# Side-chain swaps in a nanobody against holo-[acyl-carrier-protein] synthase

The target is holo-[acyl-carrier-protein] synthase from unclassified Actinomycetes.

Target sequence: MGVSGIGLEVIDVAAFLAQLDTDGSRFTMEAFTVAEREHAGESDPTRAQRLAARLAAKLAFLQAVSKSCMLDSSALDSADLSEVEVVNDTYGRPSLRVSGQLEVLVRARLGNDWVAHVSLTHDGPTAAAVVVLESP

Starting nanobody, numbered sequentially along the chain: QVQLQESGGGLVQPGGSLRLSCAASGFPVRSSRMSWVRQAPGEGREWVSSIKARSGTTYYADSVKGRFTIARDNVKNTLYLLMDSLKSDDTAVYYCARNHIMQPFDISWGQGTQVTVSS

Modelled complex:
């Protein structure tokens, strides 16, 4: 196992909120799983930051895959963001669950034994995530 | 260059039908989330319908379910909105929009096409 890709994404929460206003909640329904939306909380004052951090994680994963697989930018245009799910354990520790056509793509390029590591956070106006891909 | 060009709008009587087209260039329509969004005079933009990249899963606003159909033609690289049973409340400028997956805040918009439903 060795590092085959790294992705880093930083999101301005205000820009994320502007997108939600334009597309309403439909973007969140399409990009986030039910579990991710429920984890963010309907009335939590940090809901926007928590969703933005999860979006950052999804985008950082796609960046890491693009670099690891030496894909041009158009190869991932069809990726479904809901297929990269941030899941949390009972202690709130995040990990990534990849599914669907995106999982098929990644297995085709990296084989069956790849691993993704994620860290994400939010602080004030900013959300961020880093993803490290490992493969044999 | 990403470009989106809407057409097919016009004046129609209540109960009538229209088909809107959005010719896309610079990217395959199959590869992006594509949407229709409308704006009535004096109001904000209202999402109407979207179609997911690749899978083609479709979504509709409650106000248009059962009356409108979003579709895409990957050969012609064109997005459609088939509108049936039109009502006066459907009067608006209709925009085609594309979300880039890697930069989801960078939405590409068309110029819009006017739909007017009046007797």
């Amino acid at each position: 196992m060795g590092v085959s890709g790294i992705g880093l994404e930083v999101i301005d929460v205000a820009a994320f909120l502007a997108q939600l206003d334009t597309d309403g909640s439909r973007f969140t329904m399409e990009a986030f799983t039910v579990a991710e939306r429920e984890h963010a909380g309907e009335s939590d004052p940090t809901r926007a930051q928590r969703l933005a951090a999860r979006l950052a994680a999804k985008l950082a994963f796609l960046q890491a895959v693009s670099k690891s697989c030496m894909l041009d930018s158009s190869a991932l245009d069809s990726a479904d963001l809901s297929e990269v799910e941030v899941v949390n354990d009972t202690y709130g520790r995040p990990s990534l669950r990849v599914s669907g056509q995106l999982e098929v793509l990644v297995r085709a390029r990296l084989g069956n034994d790849w691993v993704a590591h994620v860290s994400l956070t939010h602080d004030g106006p900013t959300a961020a995530a880093v993803v490290v891909l490992e493969s044999p | 260059q990403v470009q989106l060009q809407e057409s097919g709008g016009g004046l129609v009587q209540p109960g009538g039908s229209l088909r809107l087209s959005c010719a896309a260039s610079g990217f395959p329509v199959r590869s992006s989330r594509m949407s229709w969004v409308r704006q009535a005079p004096g109001e904000g933009r209202e999402w109407v319908s979207s179609i997911k990249a690749r899978s083609g899963t479709t979504y509709y606003a409650d106000s248009v379910k059962g009356r409108f159909t979003i579709a895409r033609d990957n050969v012609k690289n064109t997005l459609y909105l088939l509108m049936d049973s039109l009502k006066s409340d459907d009067t608006a400028v209709y925009y085609c929009a594309r979300n880039h997956i890697m930069q989801p805040f960078d939405i590409s918009w068309g110029q819009g096409t006017q739909v007017t439903v009046s007797s």

All structures and effects on binding are computed predictions, presumably reasonable but not measured.

1. The first mutant changes the binder's serine 50 to threonine and alanine 53 to leucine, both in CDR2. In the parent, here the starting design, Ser50 hydrogen-bonds to target Glu30 and Ala53 rests against target Ser78. The mutant is predicted to bind more weakly. It has no reliable docked position; added bulk may be responsible, but neither swap can be singled out.

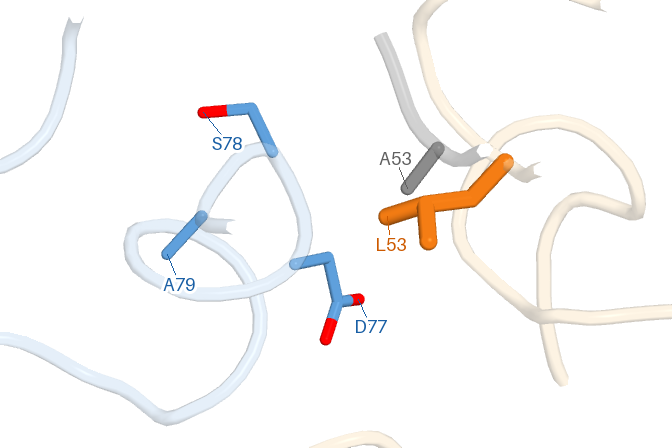
Alanine 53 to leucine near target Asp77, Ser78 and Ala79, with the old side chain gray, the new one orange and target residues blue. The close-ups each come from a single predicted structure, whose polar contacts are dashed; the discussion ignores those that don't recur across predictions.

2. Phenylalanine 105 to tyrosine alters a CDR3 ring lodged among target Ile11, Ala15, Phe16, Gln19 and Leu55. The model says the interface stays about as strong. Tyr105 keeps the contacts with Phe16, Gln19 and Leu55, so the ring probably does most of the work. The parent stays.

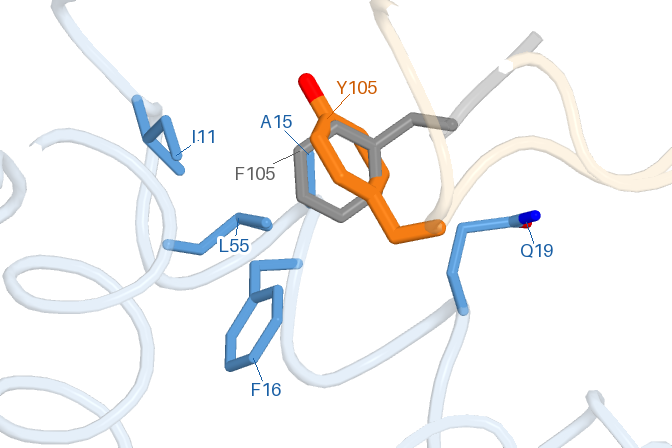
Phenylalanine 105 to tyrosine among target Ile11, Ala15, Phe16, Gln19 and Leu55.

3. Here the binder carries alanine 53 to aspartate, replacing the methyl group against target Ser78. It underperforms the parent in predicted binding. Its placement is uncertain, perhaps because a carboxylate is unwelcome beside a target loop already bearing Asp77 and Asp80.

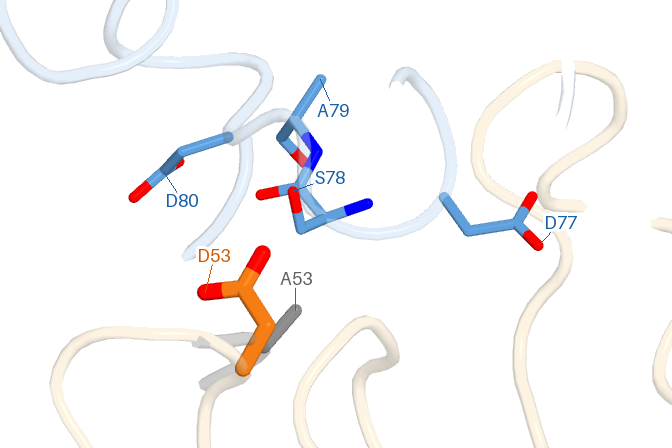
Alanine 53 to aspartate beside target Asp77, Ser78 and Asp80.

4. Next is histidine 100 to tyrosine, at a CDR3 position that only grazes target Asp77. This binder is expected to bind about as strongly as the parent and is not kept. Tyr100 hydrogen-bonds to Asp77, which may do little more than replace a bond to water.

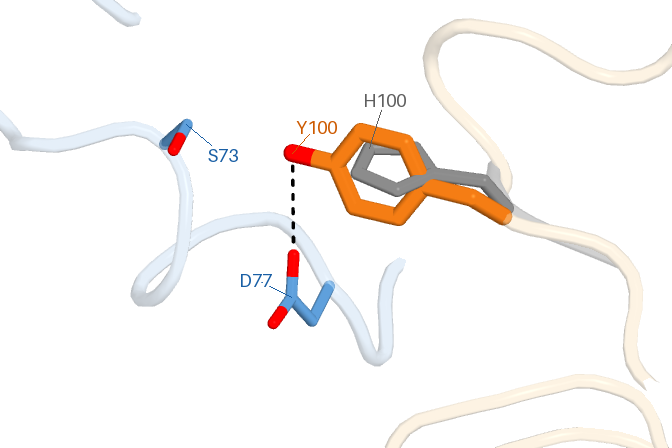
Histidine 100 to tyrosine near target Ser73 and Asp77.

5. Alanine 53 to threonine comes with methionine 102 to glutamine. Binder Ala53 touches target Ser78, while Met102 in CDR3 lies against Leu62 and Gln63 of a target helix. The modelled interface is about as strong, and the parent stays. Thr53 still meets Ser78, and Gln102 contacts target Leu76 and hydrogen-bonds to the Ser73 backbone. Binder Arg33 and Ile101 lose their packing against target Glu30 and Asp77, respectively, so gains and losses may cancel.

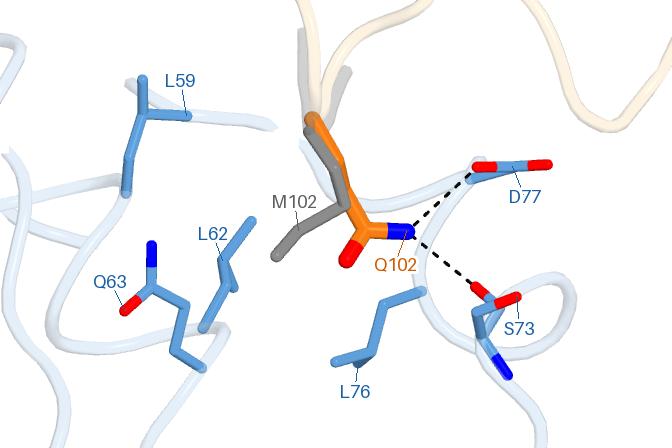
Methionine 102 to glutamine among target Leu62, Gln63, Ser73 and Leu76.

6. This mutant carries lysine 52 to tyrosine, at a CDR2 residue that forms a salt bridge with target Asp80. It falls behind the parent in predicted binding. No dependable complex emerges, plausibly because a bulky neutral ring cannot replace the charge pair.

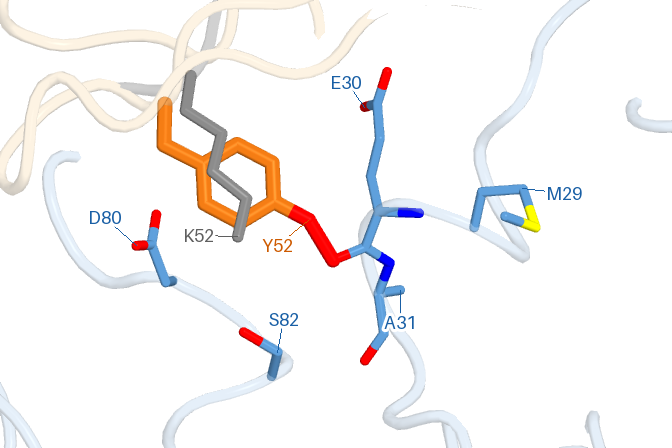
Lysine 52 to tyrosine near target Glu30 and Asp80.

7. Serine 31 to threonine changes a CDR1 residue whose backbone hydrogen-bonds to that of target Ser78. Computed binding is about the same, and the swap is set aside. Thr31 leans on target Asp77 instead, while binder Lys52 gains a hydrogen bond to the backbone of target Glu30, apparently an even trade.

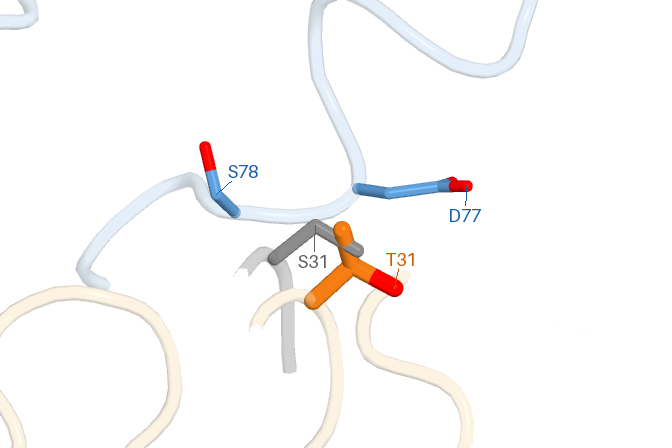
Serine 31 to threonine beside target Asp77 and Ser78.

8. Isoleucine 101 to threonine shortens a CDR3 side chain nestled against target Asp77, Ala79 and Leu81. The model says this strengthens the interface, and the mutant becomes the parent. Thr101 keeps those neighbours and adds a hydrogen bond to the Asp77 backbone. The smaller branched side chain probably fits this stretch better; the new bond need not be the cause.

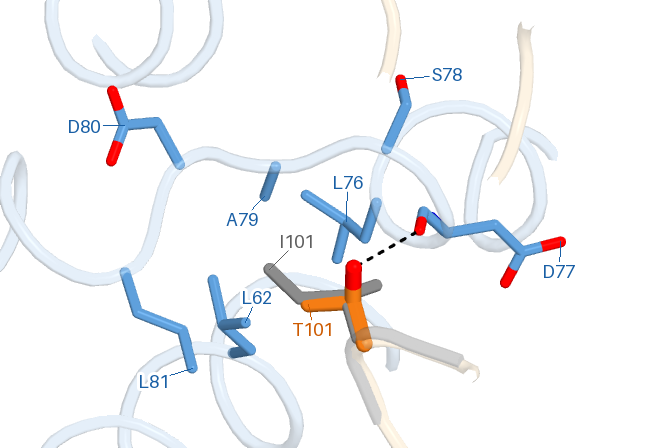
Isoleucine 101 to threonine among target Asp77, Ala79 and Leu81.

9. Here the binder carries arginine 54 to glycine and isoleucine 107 to histidine. Arg54 in CDR2 lies against target Ser78 and hydrogen-bonds to it, while Ile107 in CDR3 touches target Gln19. The pair is predicted to underperform the parent. His107 hydrogen-bonds to Gln19, but Gly54 hardly reaches Ser78. Lost contact and a floppier CDR2 could explain this, though the swaps are not tested separately.

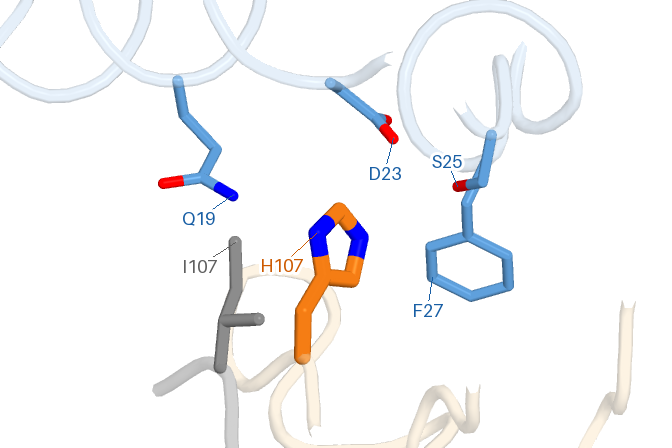
Isoleucine 107 to histidine near target Gln19, Asp23 and Phe27.

10. Serine 31 to histidine is paired with tyrosine 59 to arginine. In this parent, Ser31 only brushes target Asp77 and Ser78, and Tyr59 in CDR2 rests on target Glu30. The mutant is predicted to bind more strongly, and both swaps are carried forward. Their own contacts do not explain it: His31 remains marginal and Arg59 has no stable partner. Elsewhere, binder Val37 meets target Ser25, Thr101 hydrogen-bonds to the backbone of target Ala79, and the Pro104 backbone bonds to target Gln19. Some contacts with target Glu30 and Asp80 disappear, suggesting that the binder settles differently.

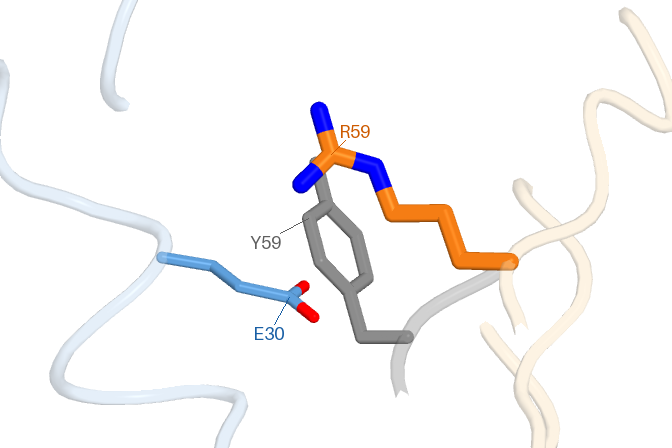
Tyrosine 59 to arginine near target Glu30.

11. Arginine 33 to serine comes with asparagine 99 to arginine. Arg33 in CDR1 forms a salt bridge with target Glu30 and hydrogen-bonds to the backbone of target Ser25; both it and Asn99 in CDR3 touch target Phe27. The model says the interface weakens. Ser33 hydrogen-bonds to Glu30, and Arg99 keeps Phe27 while pairing with target Asp23. However, binder framework residues Val37 and Trp47 lose packing at target Gly24 and Ser25. The relocated charge seemingly cannot make up for these losses, though either swap could be responsible.

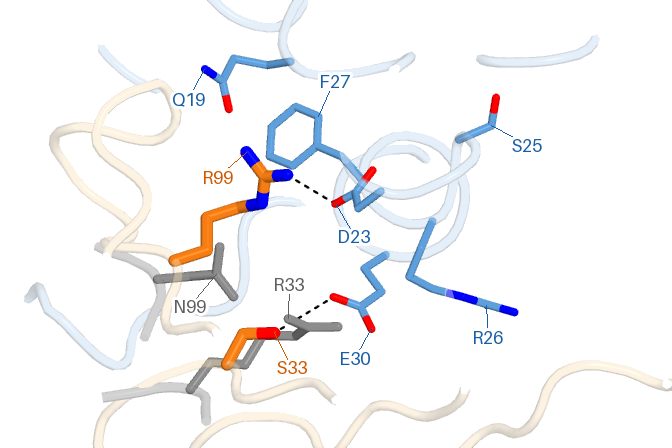
Arginine 33 to serine and asparagine 99 to arginine near target Asp23, Ser25, Phe27 and Glu30.

12. This mutant carries histidine 100 to arginine, where the binder makes only glancing contact with target Phe27 and Asp77. It outperforms the parent in predicted binding and replaces it. Arg100 lies along Asp77 in a salt bridge, and binder Thr101 gains a backbone-to-backbone hydrogen bond with the same residue, although Ile107 leaves target Gln19. Since tyrosine brought no gain in an earlier parent, the positive charge is the likely advantage.

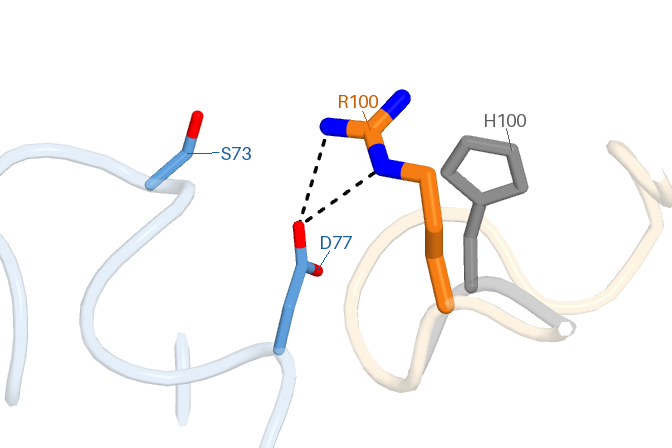
Histidine 100 to arginine near target Ser73 and Asp77.

13. Threonine 101 to arginine replaces a binder residue that fits against target Asp77, Ala79 and Leu81 and hydrogen-bonds to the Asp77 and Ala79 backbone. This binder is expected to bind far more weakly than the parent. It cannot be placed with confidence, probably because the site has no room for so long a side chain, despite the nearby acids.

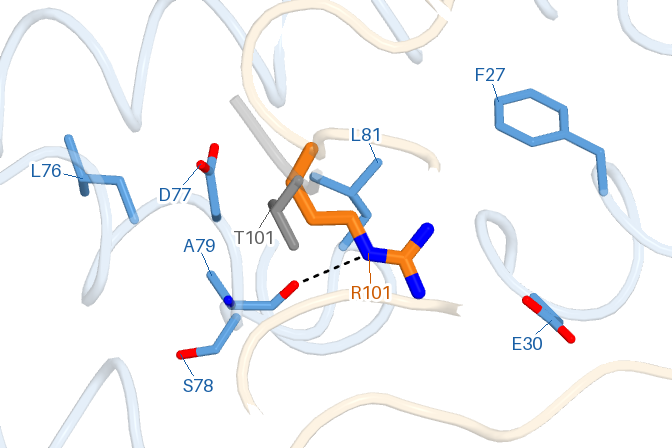
Threonine 101 to arginine among target Asp77, Ala79 and Leu81.

14. Threonine 101 to valine puts a methyl in place of the hydroxyl facing that same target backbone. The model leaves the interface about as strong, and the parent stays. Val101 contacts target Phe27, Asp77 and Leu81 and still bonds to Asp77 through its backbone, though binder Arg100 and Met102 lose some contact there. Compact shape therefore seems to matter more than the hydroxyl.

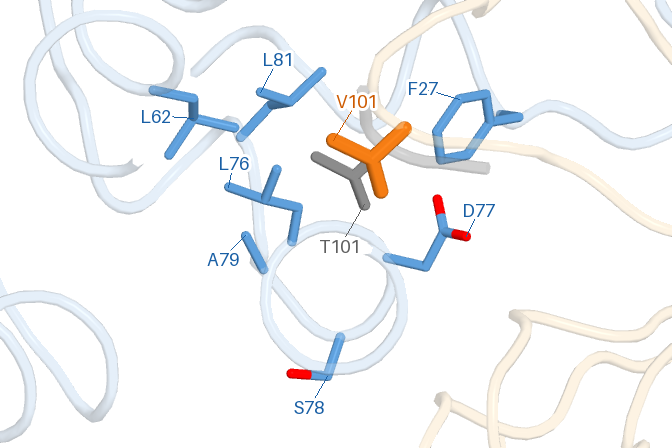
Threonine 101 to valine among target Phe27, Asp77, Ala79 and Leu81.

15. Here the binder carries phenylalanine 105 to glutamine, replacing the ring among target Ile11, Phe16, Gln19 and Leu55. It falls far below the parent in predicted binding. Gln105 makes hydrogen bonds with target Ala15 and Gln19 but abandons Ile11, Phe16 and Leu55, and binder Thr101 and Met102 lose backbone bonds to target Asp77. An amide apparently cannot fill this hydrophobic pocket, and the rest of CDR3 may loosen as a result.

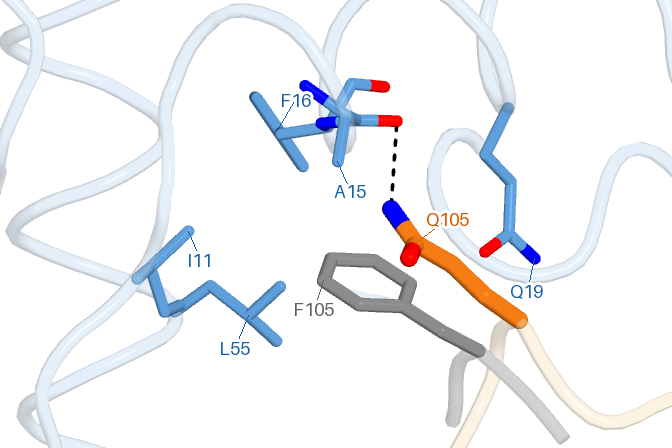
Phenylalanine 105 to glutamine among target Ile11, Ala15, Phe16, Gln19 and Leu55.

16. Methionine 102 to leucine changes a binder residue that touches target Leu62 and Leu76 and bonds through its backbone to target Asp77. Computed binding is about equal to the parent's, so methionine stays. Leu102 preserves these contacts and also packs against target Ser73 and Asp77, suggesting that either hydrophobic side chain serves.

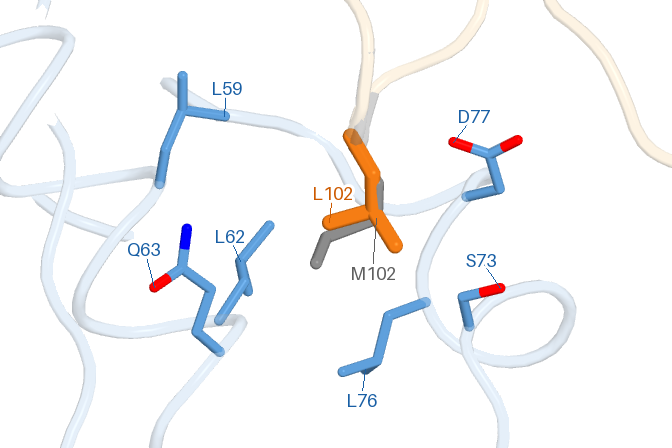
Methionine 102 to leucine among target Leu62, Ser73, Leu76 and Asp77.

The best design is mutant 12, which is predicted to bind far better than the start, with a confidently modelled interface. It carries serine 31 to histidine, tyrosine 59 to arginine, histidine 100 to arginine and isoleucine 101 to threonine.

Final sequence: QVQLQESGGGLVQPGGSLRLSCAASGFPVRHSRMSWVRQAPGEGREWVSSIKARSGTTRYADSVKGRFTIARDNVKNTLYLLMDSLKSDDTAVYYCARNRTMQPFDISWGQGTQVTVSS

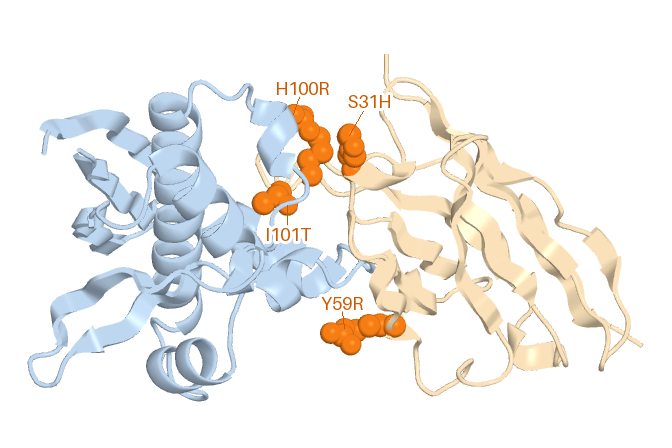
The final complex, with the target pale blue, the binder pale orange and side chains that differ from the start as orange spheres.

Against this target, the predictions favor a CDR3 that joins a hydrophobic anchor to a close fit around target Asp77. Binder position 105 wants an aromatic ring, position 101 a small branched residue such as threonine or valine, and position 100 a positive charge. Position 102 accepts methionine or leucine, while Pro104 sits against target Phe27 and Leu59.

Around that core, the predictions favor keeping binder Lys52 paired with target Asp80 and, on evidence from paired swaps only, Arg33 with target Glu30 and Arg54 against target Ser78. Binder position 53 is best kept small and neutral. His31 and Arg59 help as a pair, for reasons that remain unclear. The main things to avoid are a long side chain at 101, a polar replacement for the ring at 105, an acid at 53 and a bulky neutral residue at 52.